A tryptophan on a helix of the target, a GNAT family N-acetyltransferase from Gammaproteobacteria, was the most distinctive residue of the site covered by this 63-residue minibinder. The structures and changes in binding described here were all predicted, and none was measured.

Target sequence: MNLRKFVAQDSTEVISWFSTEKESLLWGGWMFGWPLSETEMVNRSQLPEVEFMVLSSGNNKLGFIELQHISETEIRLCRIVINPEYRGLGYGRGLIALSIAEVRKREQFKIATLAVFAENVAAYNCYKSYGFISVDKEPKFREFNGLKWPLLQMETAL

Starting binder: VDFSKLTIEQLISYIAYFSRFLAKYLKRKAAGIVENDPDYATEEQIREFIRRAKKELRKKLAQ

A model of the two together, with the target as the first chain:
Amino acid sequence: MNLRKFVAQDSTEVISWFSTEKESLLWGGWMFGWPLSETEMVNRSQLPEVEFMVLSSGNNKLGFIELQHISETEIRLCRIVINPEYRGLGYGRGLIALSIAEVRKREQFKIATLAVFAENVAAYNCYKSYGFISVDKEPKFREFNGLKWPLLQMETAL
Amino acid sequence: VDFSKLTIEQLISYIAYFSRFLAKYLKRKAAGIVENDPDYATEEQIREFIRRAKKELRKKLAQ
């Protein structure tokens, strides 16, 4: 199991991991549209401040993460998703562990940030185990069909 | 982002990306959907990205 850079050919499979508009909006926001656009995903992957990474094992794609360069010293972990066929097997924790290790290895960044849905206690506890703490910032949320899903903002020193 | 390190092609792509992004953002904002979205790009940030990229593109094209 390793974390590798996304390539354009990965877009078709990553898009296939989402079966509903709600699912895609909670993951990616309005970035890629619905149905999810391969072109928009590839275009975003080419931005200099954006890195898409794939969690892989052999020929299997297990998960995806976006690493967003907020500044010279801050990196945001976002758009985290596990392939539905591999959920409930601990790969979500593995993806986070490898992403944090990669970011620390680079020695460029002083802080990692993320947002986690308030209702996702398992993910929240996972991030706490890597030293992330909740921060008191302006409330954020995703919205679908008039319903809001609040996000907790967290950070850790690198 | 250091726009001075981007090629002309990269600057064109960057401008195109954020111009489409801005159009989508304004449409959703008018519908009241994108308020306090977790993505870092506010309307002002999106417009600033476009402005800076265009300025650098004009500079490179004049060389």
């Amino acid at each position: 199991m390793n974390l590798r850079k996304f390539v354009a050919q990965d877009s078709t499979e990553v898009i296939s991991w989402f079966s509903t508009e709600k699912e895609s909006l909670l993951w990616g926001g309005w970035m890629f549209g619905w149905p999810l656009s391969e072109t928009e995903m590839v275009n975003r992957s080419q931005l200099p401040e954006v890195e898409f990474m794939v969690l892989s094992s052999g020929n299997n794609k297990l998960g995806f993460i976006e690493l967003q360069h907020i500044s010279e010293t801050e990196i945001r972990l976002c758009r985290i998703v596990i392939n539905p066929e591999y959920r409930g097997l601990g790969y979500g924790r593995g993806l986070i562990a490898l992403s944090i290790a990669e970011v620390r290895k680079r020695e460029q960044f002083k802080i990692a940030t993320l947002a986690v849905f308030a209702e996702n206690v398992a993910a929240y506890n996972c991030y706490k185990s890597y030293g992330f703490i909740s921060v008191d910032k302006e409330p954020k949320f995703r919205e679908f069909n008039g319903l809001k899903w609040p996000l907790l903002q967290m950070e850790t020193a690198l | 982002v250091d726009f001075s390190k981007l090629t002309i092609e990269q600057l064109i792509s960057y401008i195109a990306y954020f111009s489409r992004f801005l159009a989508k953002y304004l449409k959703r904002k008018a519908a009241g959907i994108v308020e306090n979205d977790p993505d870092y790009a506010t309307e002002e940030q999106i417009r600033e990205f476009i402005r800076r990229a265009k300025k650098e593109l004009r500079k490179k094209l004049a060389q």

That tryptophan, target W30, lay against F21, Y25 and R28 of the binder's first helix. Earlier in that helix, Y14, Y17 and F18 gathered around target L47, while binder loop residues N36 to D39 reached the target's strands. The starting design was the first reference, and each trial was built on and compared with the reference, the best design up to that point.

## Trial 1: positions 14 and 18

Basically, Y14→R with F18→R pushed predicted binding far downward. Both binder rings had rested on target L47, and Y14 had also touched P48 and hydrogen-bonded to E49. The variant could not be placed reliably on the target. Charged, flexible side chains probably made a poor cover for the leucine and proline, though the replacements were not tested separately.

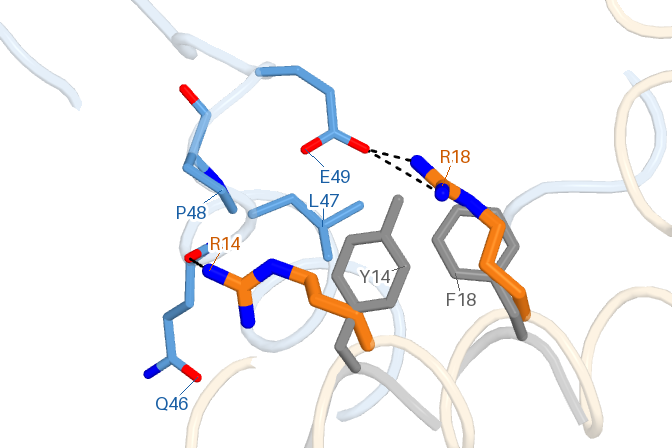
Y14→R and F18→R beside target L47, P48 and E49, with old side chains gray, new ones orange and target residues blue. Here and below, any dashes link polar atoms that lie close in one sampled model; a bond that most other predictions lack is treated as absent in the text.

## Trial 2: position 21

When F21→L was introduced, the modelled complex was tighter, and the variant became the reference. Leucine kept the phenylalanine's contacts with target W30 and M31, suggesting that this helix position needed no ring. The binder loop also adjusted: P38 gained contact with target K140 and Y40 with target G29, while D39 left target M31 and traded its salt bridge to R79 for a backbone hydrogen bond.

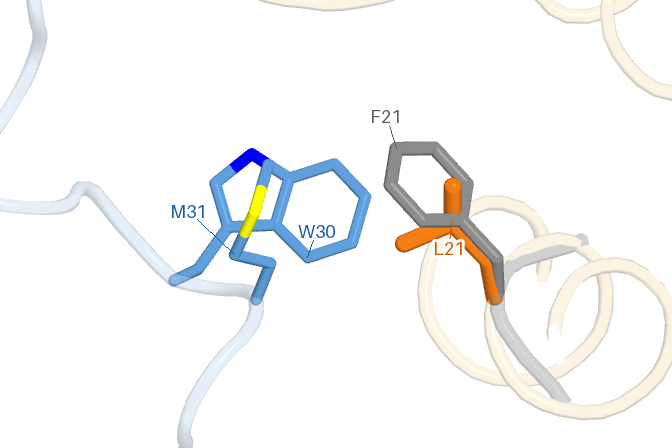
F21→L beside target W30 and M31.

## Trial 3: positions 25 and 28

The comment on Y25→F with R28→M: the pair seemed to hurt predicted binding badly. Both original helix residues had leaned on target W30, and the variant had no dependable bound structure. Losing the tyrosine hydroxyl or the arginine's charge, which can interact favorably with an indole ring, might have been responsible.

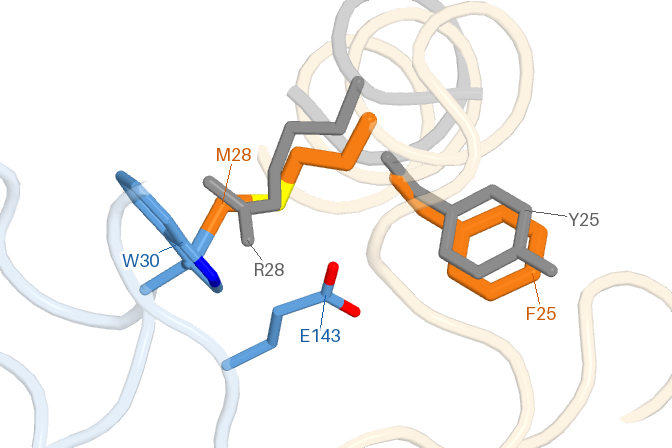
Y25→F and R28→M with target W30 and E143.

## Trial 4: positions 28 and 38

The short version for R28→V with P38→V: much worse binding was expected. The short valine at helix position 28 only grazed target W30. In the loop, proline had touched target R76 and K140, whereas valine met A115, K140 and L151. Hydrogen bonds from binder E35 to target W30 and from binder N36 to target K140 disappeared. Reduced reach toward the tryptophan and a less rigid loop were both plausible causes.

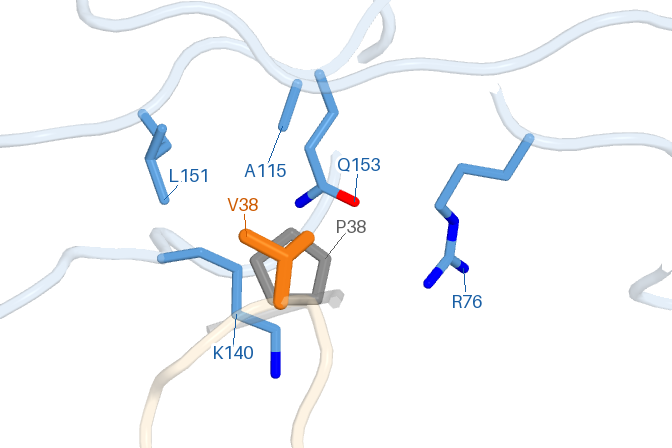
P38→V among target R76, A115, K140 and L151.

## Trial 5: positions 25 and 40

For Y25→I with Y40→H, the computed binding outlook was positive, and both replacements entered the reference. Isoleucine preserved the helix's contact with target W30. In the loop, histidine still lay against target W30 and M31 and hydrogen-bonded to W30, but gave up the tyrosine's contact with G29. Binder P38 gained a backbone hydrogen bond to target R76. The smaller ring may have let the loop settle better, although neither replacement could be credited alone.

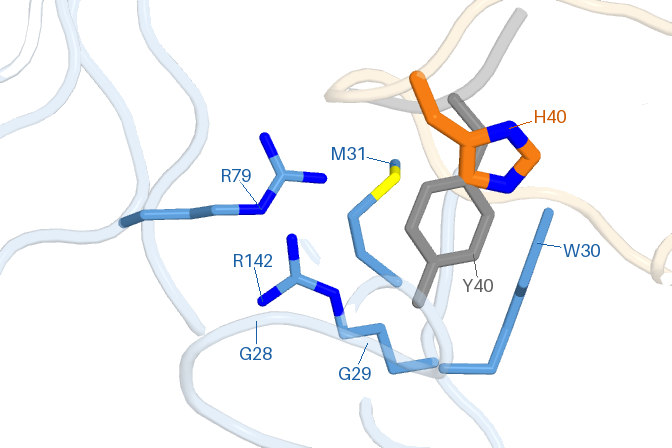
Y40→H with target G29, W30, M31 and R79.

## Trial 6: positions 17 and 36

Y17→A with N36→D drove predicted binding sharply down. Binder Y17 had stretched across target N43, R44 and L47, hydrogen-bonding to R44, and binder N36 had tied the loop to target P139, K140 and F141. No trustworthy arrangement of the new complex emerged. Alanine removed a broad packing surface and aspartate removed a hydrogen-bond donor, so either could have contributed.

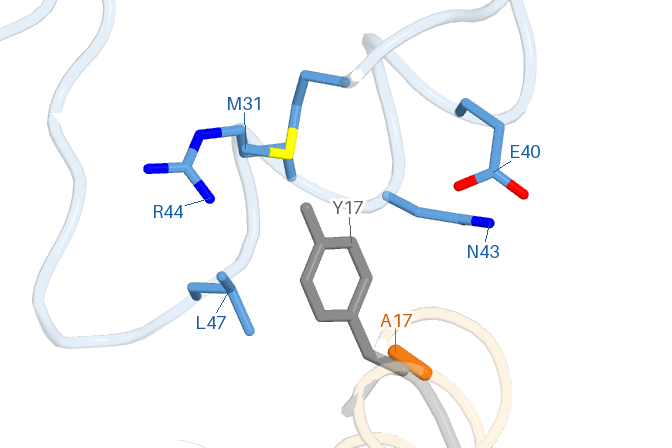
Y17→A laid onto the earlier design's pose, near target N43, R44 and L47.

## Trial 7: positions 34 and 39

With V34→M and D39→E in the binder loop, the complex was predicted to be weaker. Position 34 only brushed target F141 and E143 with either side chain. D39 had formed salt bridges with target R76 and R142; glutamate kept the latter but lost the former, along with a backbone hydrogen bond to target Q68. Since the charge was unchanged, the extra length may have fitted poorly between the arginines.

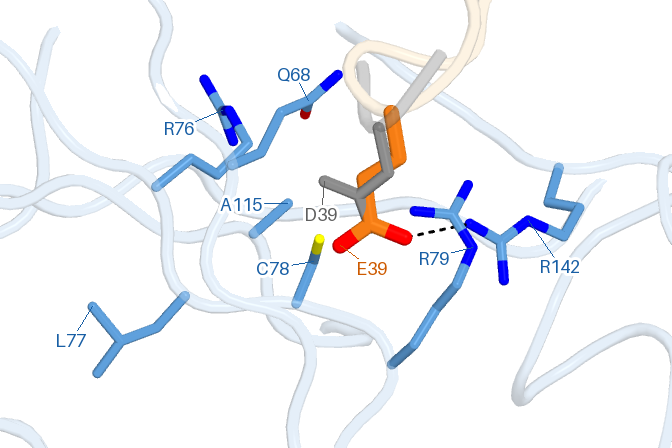
D39→E among target Q68, R76, C78, R79 and R142.

## Trial 8: positions 35 and 39

The note on E35→K with D39→Q: these appeared to do severe harm to computed binding. Binder E35 had touched and hydrogen-bonded to target W30, and D39 had paired with target R76 and R142. The variant's placement was too uncertain to read contacts from. Making the loop more positive presumably suited this arginine-rich surface badly.

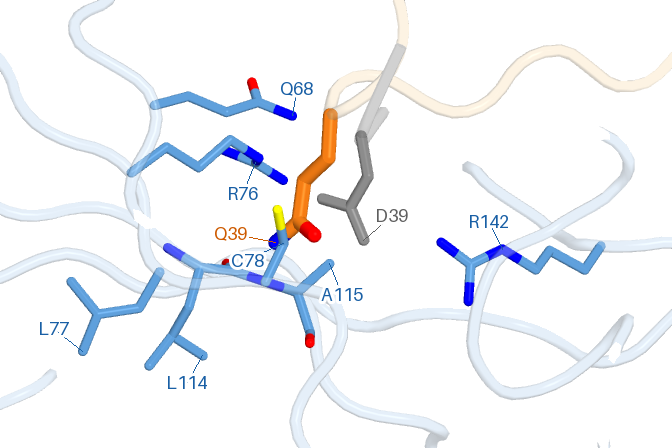
D39→Q overlaid on the earlier design's pose, with target Q68, R76, C78 and R142.

## Trial 9: position 33

In short, I33→E brought no real change in expected binding, and the reference stood. Neither side chain made lasting contact with the target, which probably explained why this loop position accepted a charge. Binder H40 picked up contacts with target G28 and G29, to no evident benefit.

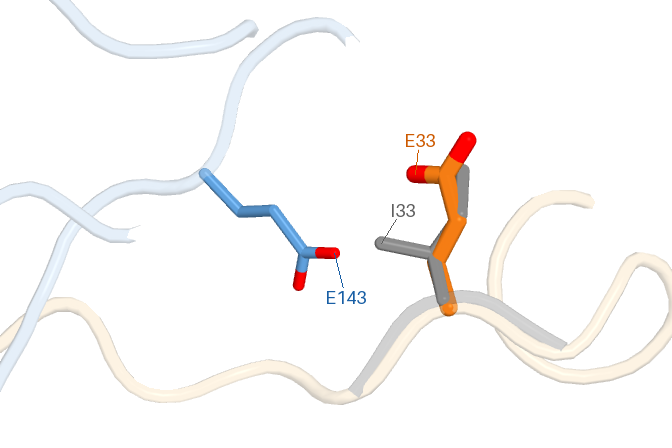
I33→E with target E143.

## Trial 10: positions 21 and 49

The predicted outlook for L21→A with F49→K was favorable, and this variant became the reference. Alanine still touched target W30 but no longer reached M31. On the binder's second helix, F49 had made no consistent contact, whereas lysine formed a salt bridge with target E49. Binder H40 gained hydrogen bonds to target R79 and the G28 backbone, plus contact with G29. The gain could have come from the new charge pair, from less bulk beside the tryptophan, or from both.

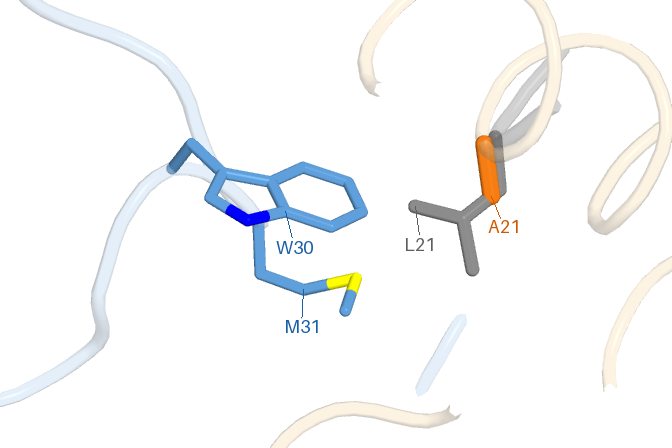
L21→A beside target W30 and M31.

## Trial 11: position 25

Basically, I25→M moved predicted binding nowhere, and it was not kept. Methionine lost the isoleucine's hold on target W30, but binder I33 and E35 came into contact with that ring. Binder K24 switched from target W30 and M31 to a salt bridge with E40. These exchanges may have offset one another.

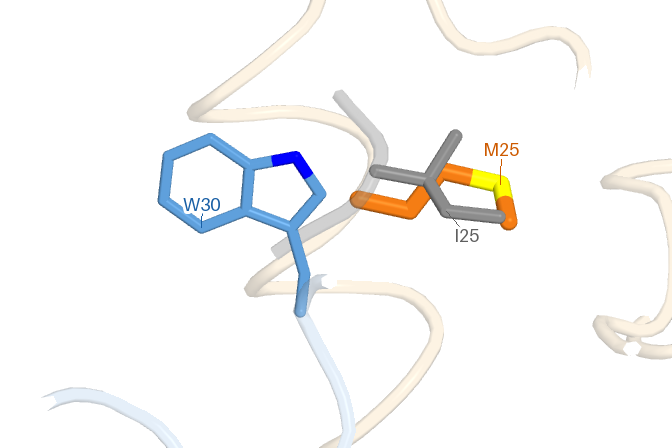
I25→M beside target W30.

## Trial 12: positions 20 and 36

When R20→M and N36→M were introduced, the modelled complex was about as tight as before, leaving the reference in place. Helix position 20 lost its salt bridge with target E40. In the loop, methionine gave up the asparagine's hydrogen bonds to target P139 and K140, yet still lay along K140 and F141 and kept the backbone-to-backbone bond with F141. That main-chain pairing may have mattered more than the side-chain amide.

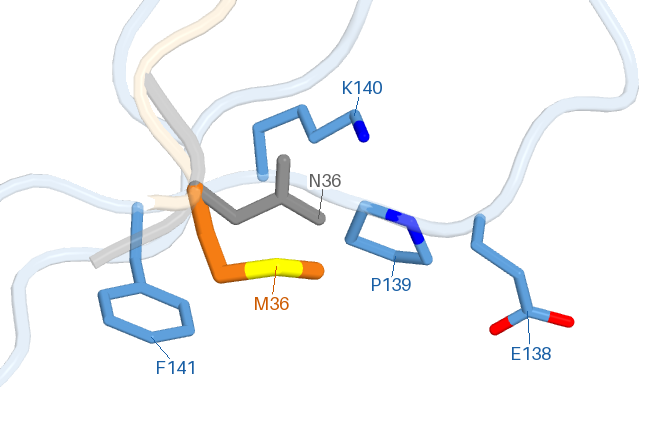
N36→M along target P139, K140 and F141.

## Trial 13: position 40

The comment on H40→P: it seemed to hurt predicted binding. Proline stayed against target W30 and M31 but lost the histidine's contact with G29 and its hydrogen bonds to G28 and R79. Neighboring binder D39 gained a salt bridge to target R79 while losing its contact with C78 and its backbone bonds to Q68 and R79. Proline cannot donate hydrogen bonds and restricts the backbone, which probably unsettled this stretch of loop.

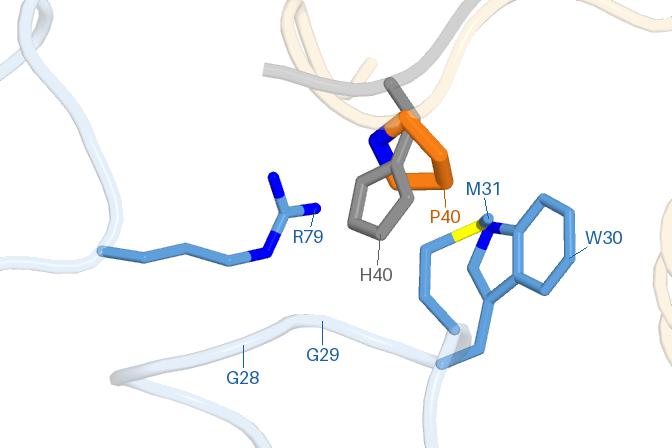
H40→P with target G28, G29, W30, M31 and R79.

## Trial 14: position 35

The short version for E35→Y: likely no change in computed binding, so the reference stayed. Tyrosine settled against target W30, which the loop's glutamate had only skimmed. Binder K24 and I25 meanwhile lost contact with that ring, suggesting that the tyrosine exchanged one way of covering it for another.

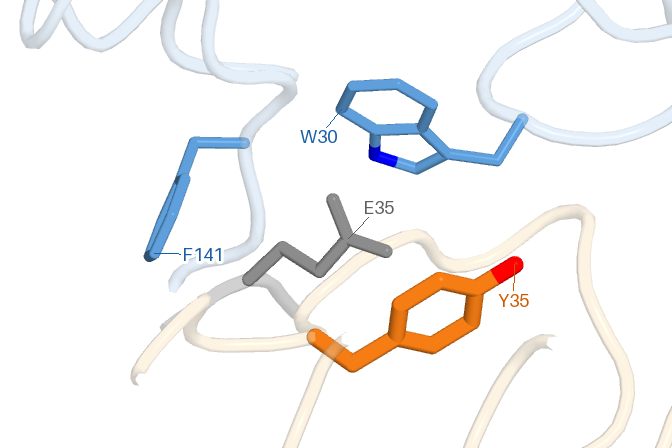
E35→Y with target W30 and F141.

## Trial 15: positions 18 and 25

For F18→W with I25→Y, the predicted binding outlook was neutral, and neither was carried forward. Tryptophan kept the contact with target L47 and added a hydrogen bond to E49, while tyrosine met target W30 as isoleucine had. Binder K24 also gained a salt bridge with target E40. Both helix positions apparently had room for larger side chains, but the added contacts brought no clear advantage.

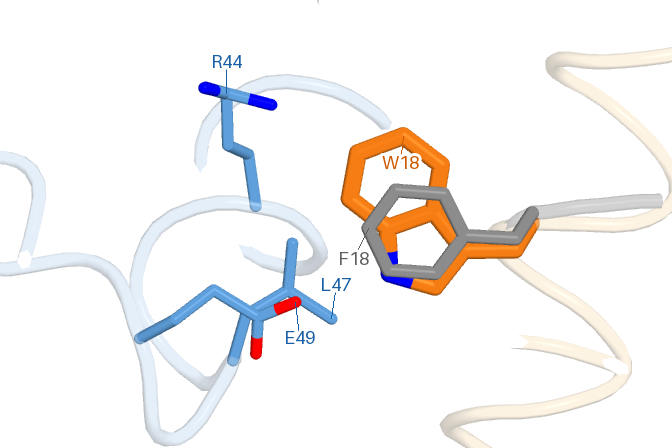
F18→W near target R44, L47 and E49.

## Trial 16: positions 39 and 40

D39→Y with H40→F pushed modelled binding downward. Tyrosine lay against target C78, R79 and R142 and hydrogen-bonded to the A115 backbone, but the aspartate's salt bridges were gone. Phenylalanine retained contact with target G29, W30 and M31 without the histidine's hydrogen bonds. Aromatic packing seemed an inadequate substitute for the loop's polar interactions.

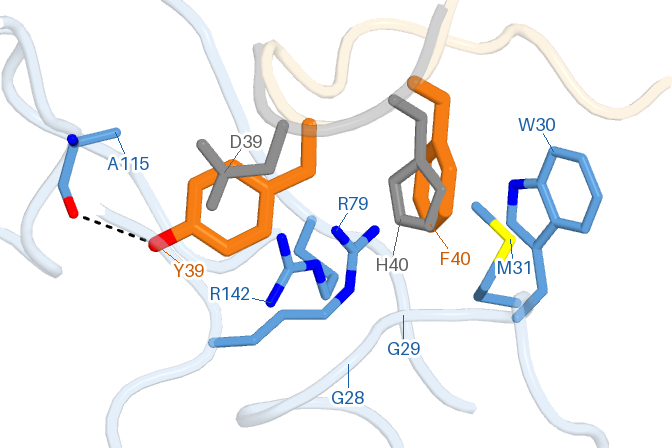
D39→Y and H40→F among target W30, M31, R79, A115 and R142.

## Trial 17: positions 35 and 39

Once E35→K and D39→S were introduced, the predicted complex was far weaker. Lysine rested on target W30, while binder K24 and I25 came away from it. Serine hydrogen-bonded to target R79 and R142 but could not reproduce the aspartate's salt bridges with R76 and R142. As in trial 8, loss of negative charge was a likely cause, with the two replacements again inseparable.

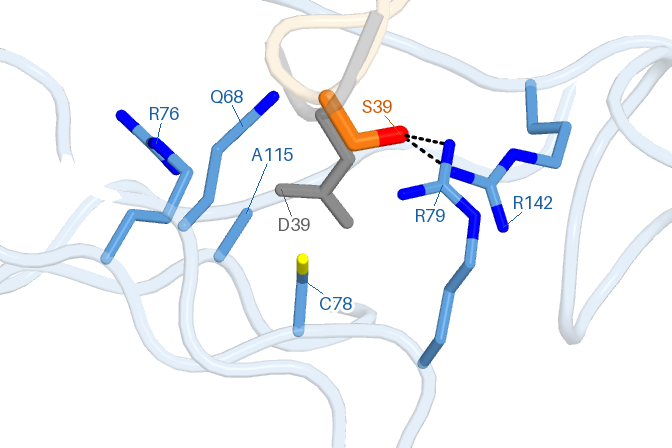
D39→S among target Q68, R76, R79 and R142.

## The resulting design

The best design came from trial 10, and its predicted binding was far better than that of the start. It carried F21→A (by way of leucine), Y25→I, Y40→H and F49→K.

Final binder: VDFSKLTIEQLISYIAYFSRALAKILKRKAAGIVENDPDHATEEQIREKIRRAKKELRKKLAQ

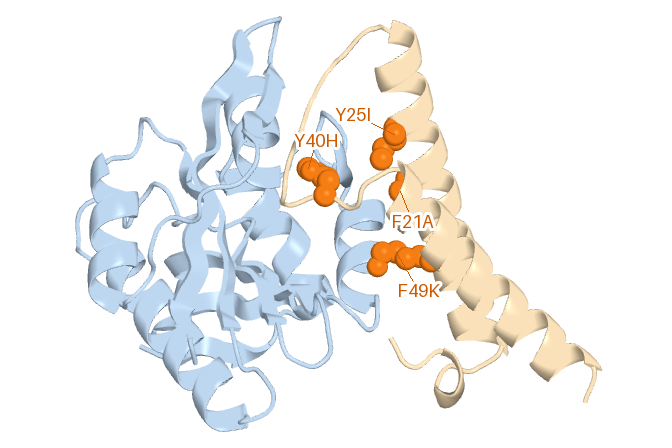
The final complex, with the target pale blue, the binder pale orange and side chains that differ from the start as orange spheres.

## What the target favored

The predictions favored a polar binder loop against the target's strands. Aspartate at binder position 39 reached target R76 and R142, and every variant lacking it fared worse, although each carried a second replacement. Histidine at 40 combined packing on target W30 and M31 with hydrogen bonding. Position 36 accepted methionine in a variant that preserved its backbone pairing with target F141.

On the binder's first helix, the favored pattern was aromatic residues at 14, 17 and 18 around target L47, with a side chain smaller than phenylalanine at 21 and arginine at 28 beside target W30. Lysine at binder position 49 supplied a partner for target E49. Apart from F21→L, these preferences were inferred from paired replacements. Binder positions 20, 25 and 33 appeared more permissive.

The predictions argued against proline at binder position 40 and against combinations that stripped the first helix of its rings near target L47, replaced R28, or removed the loop's negative charge at 39, especially alongside lysine at 35.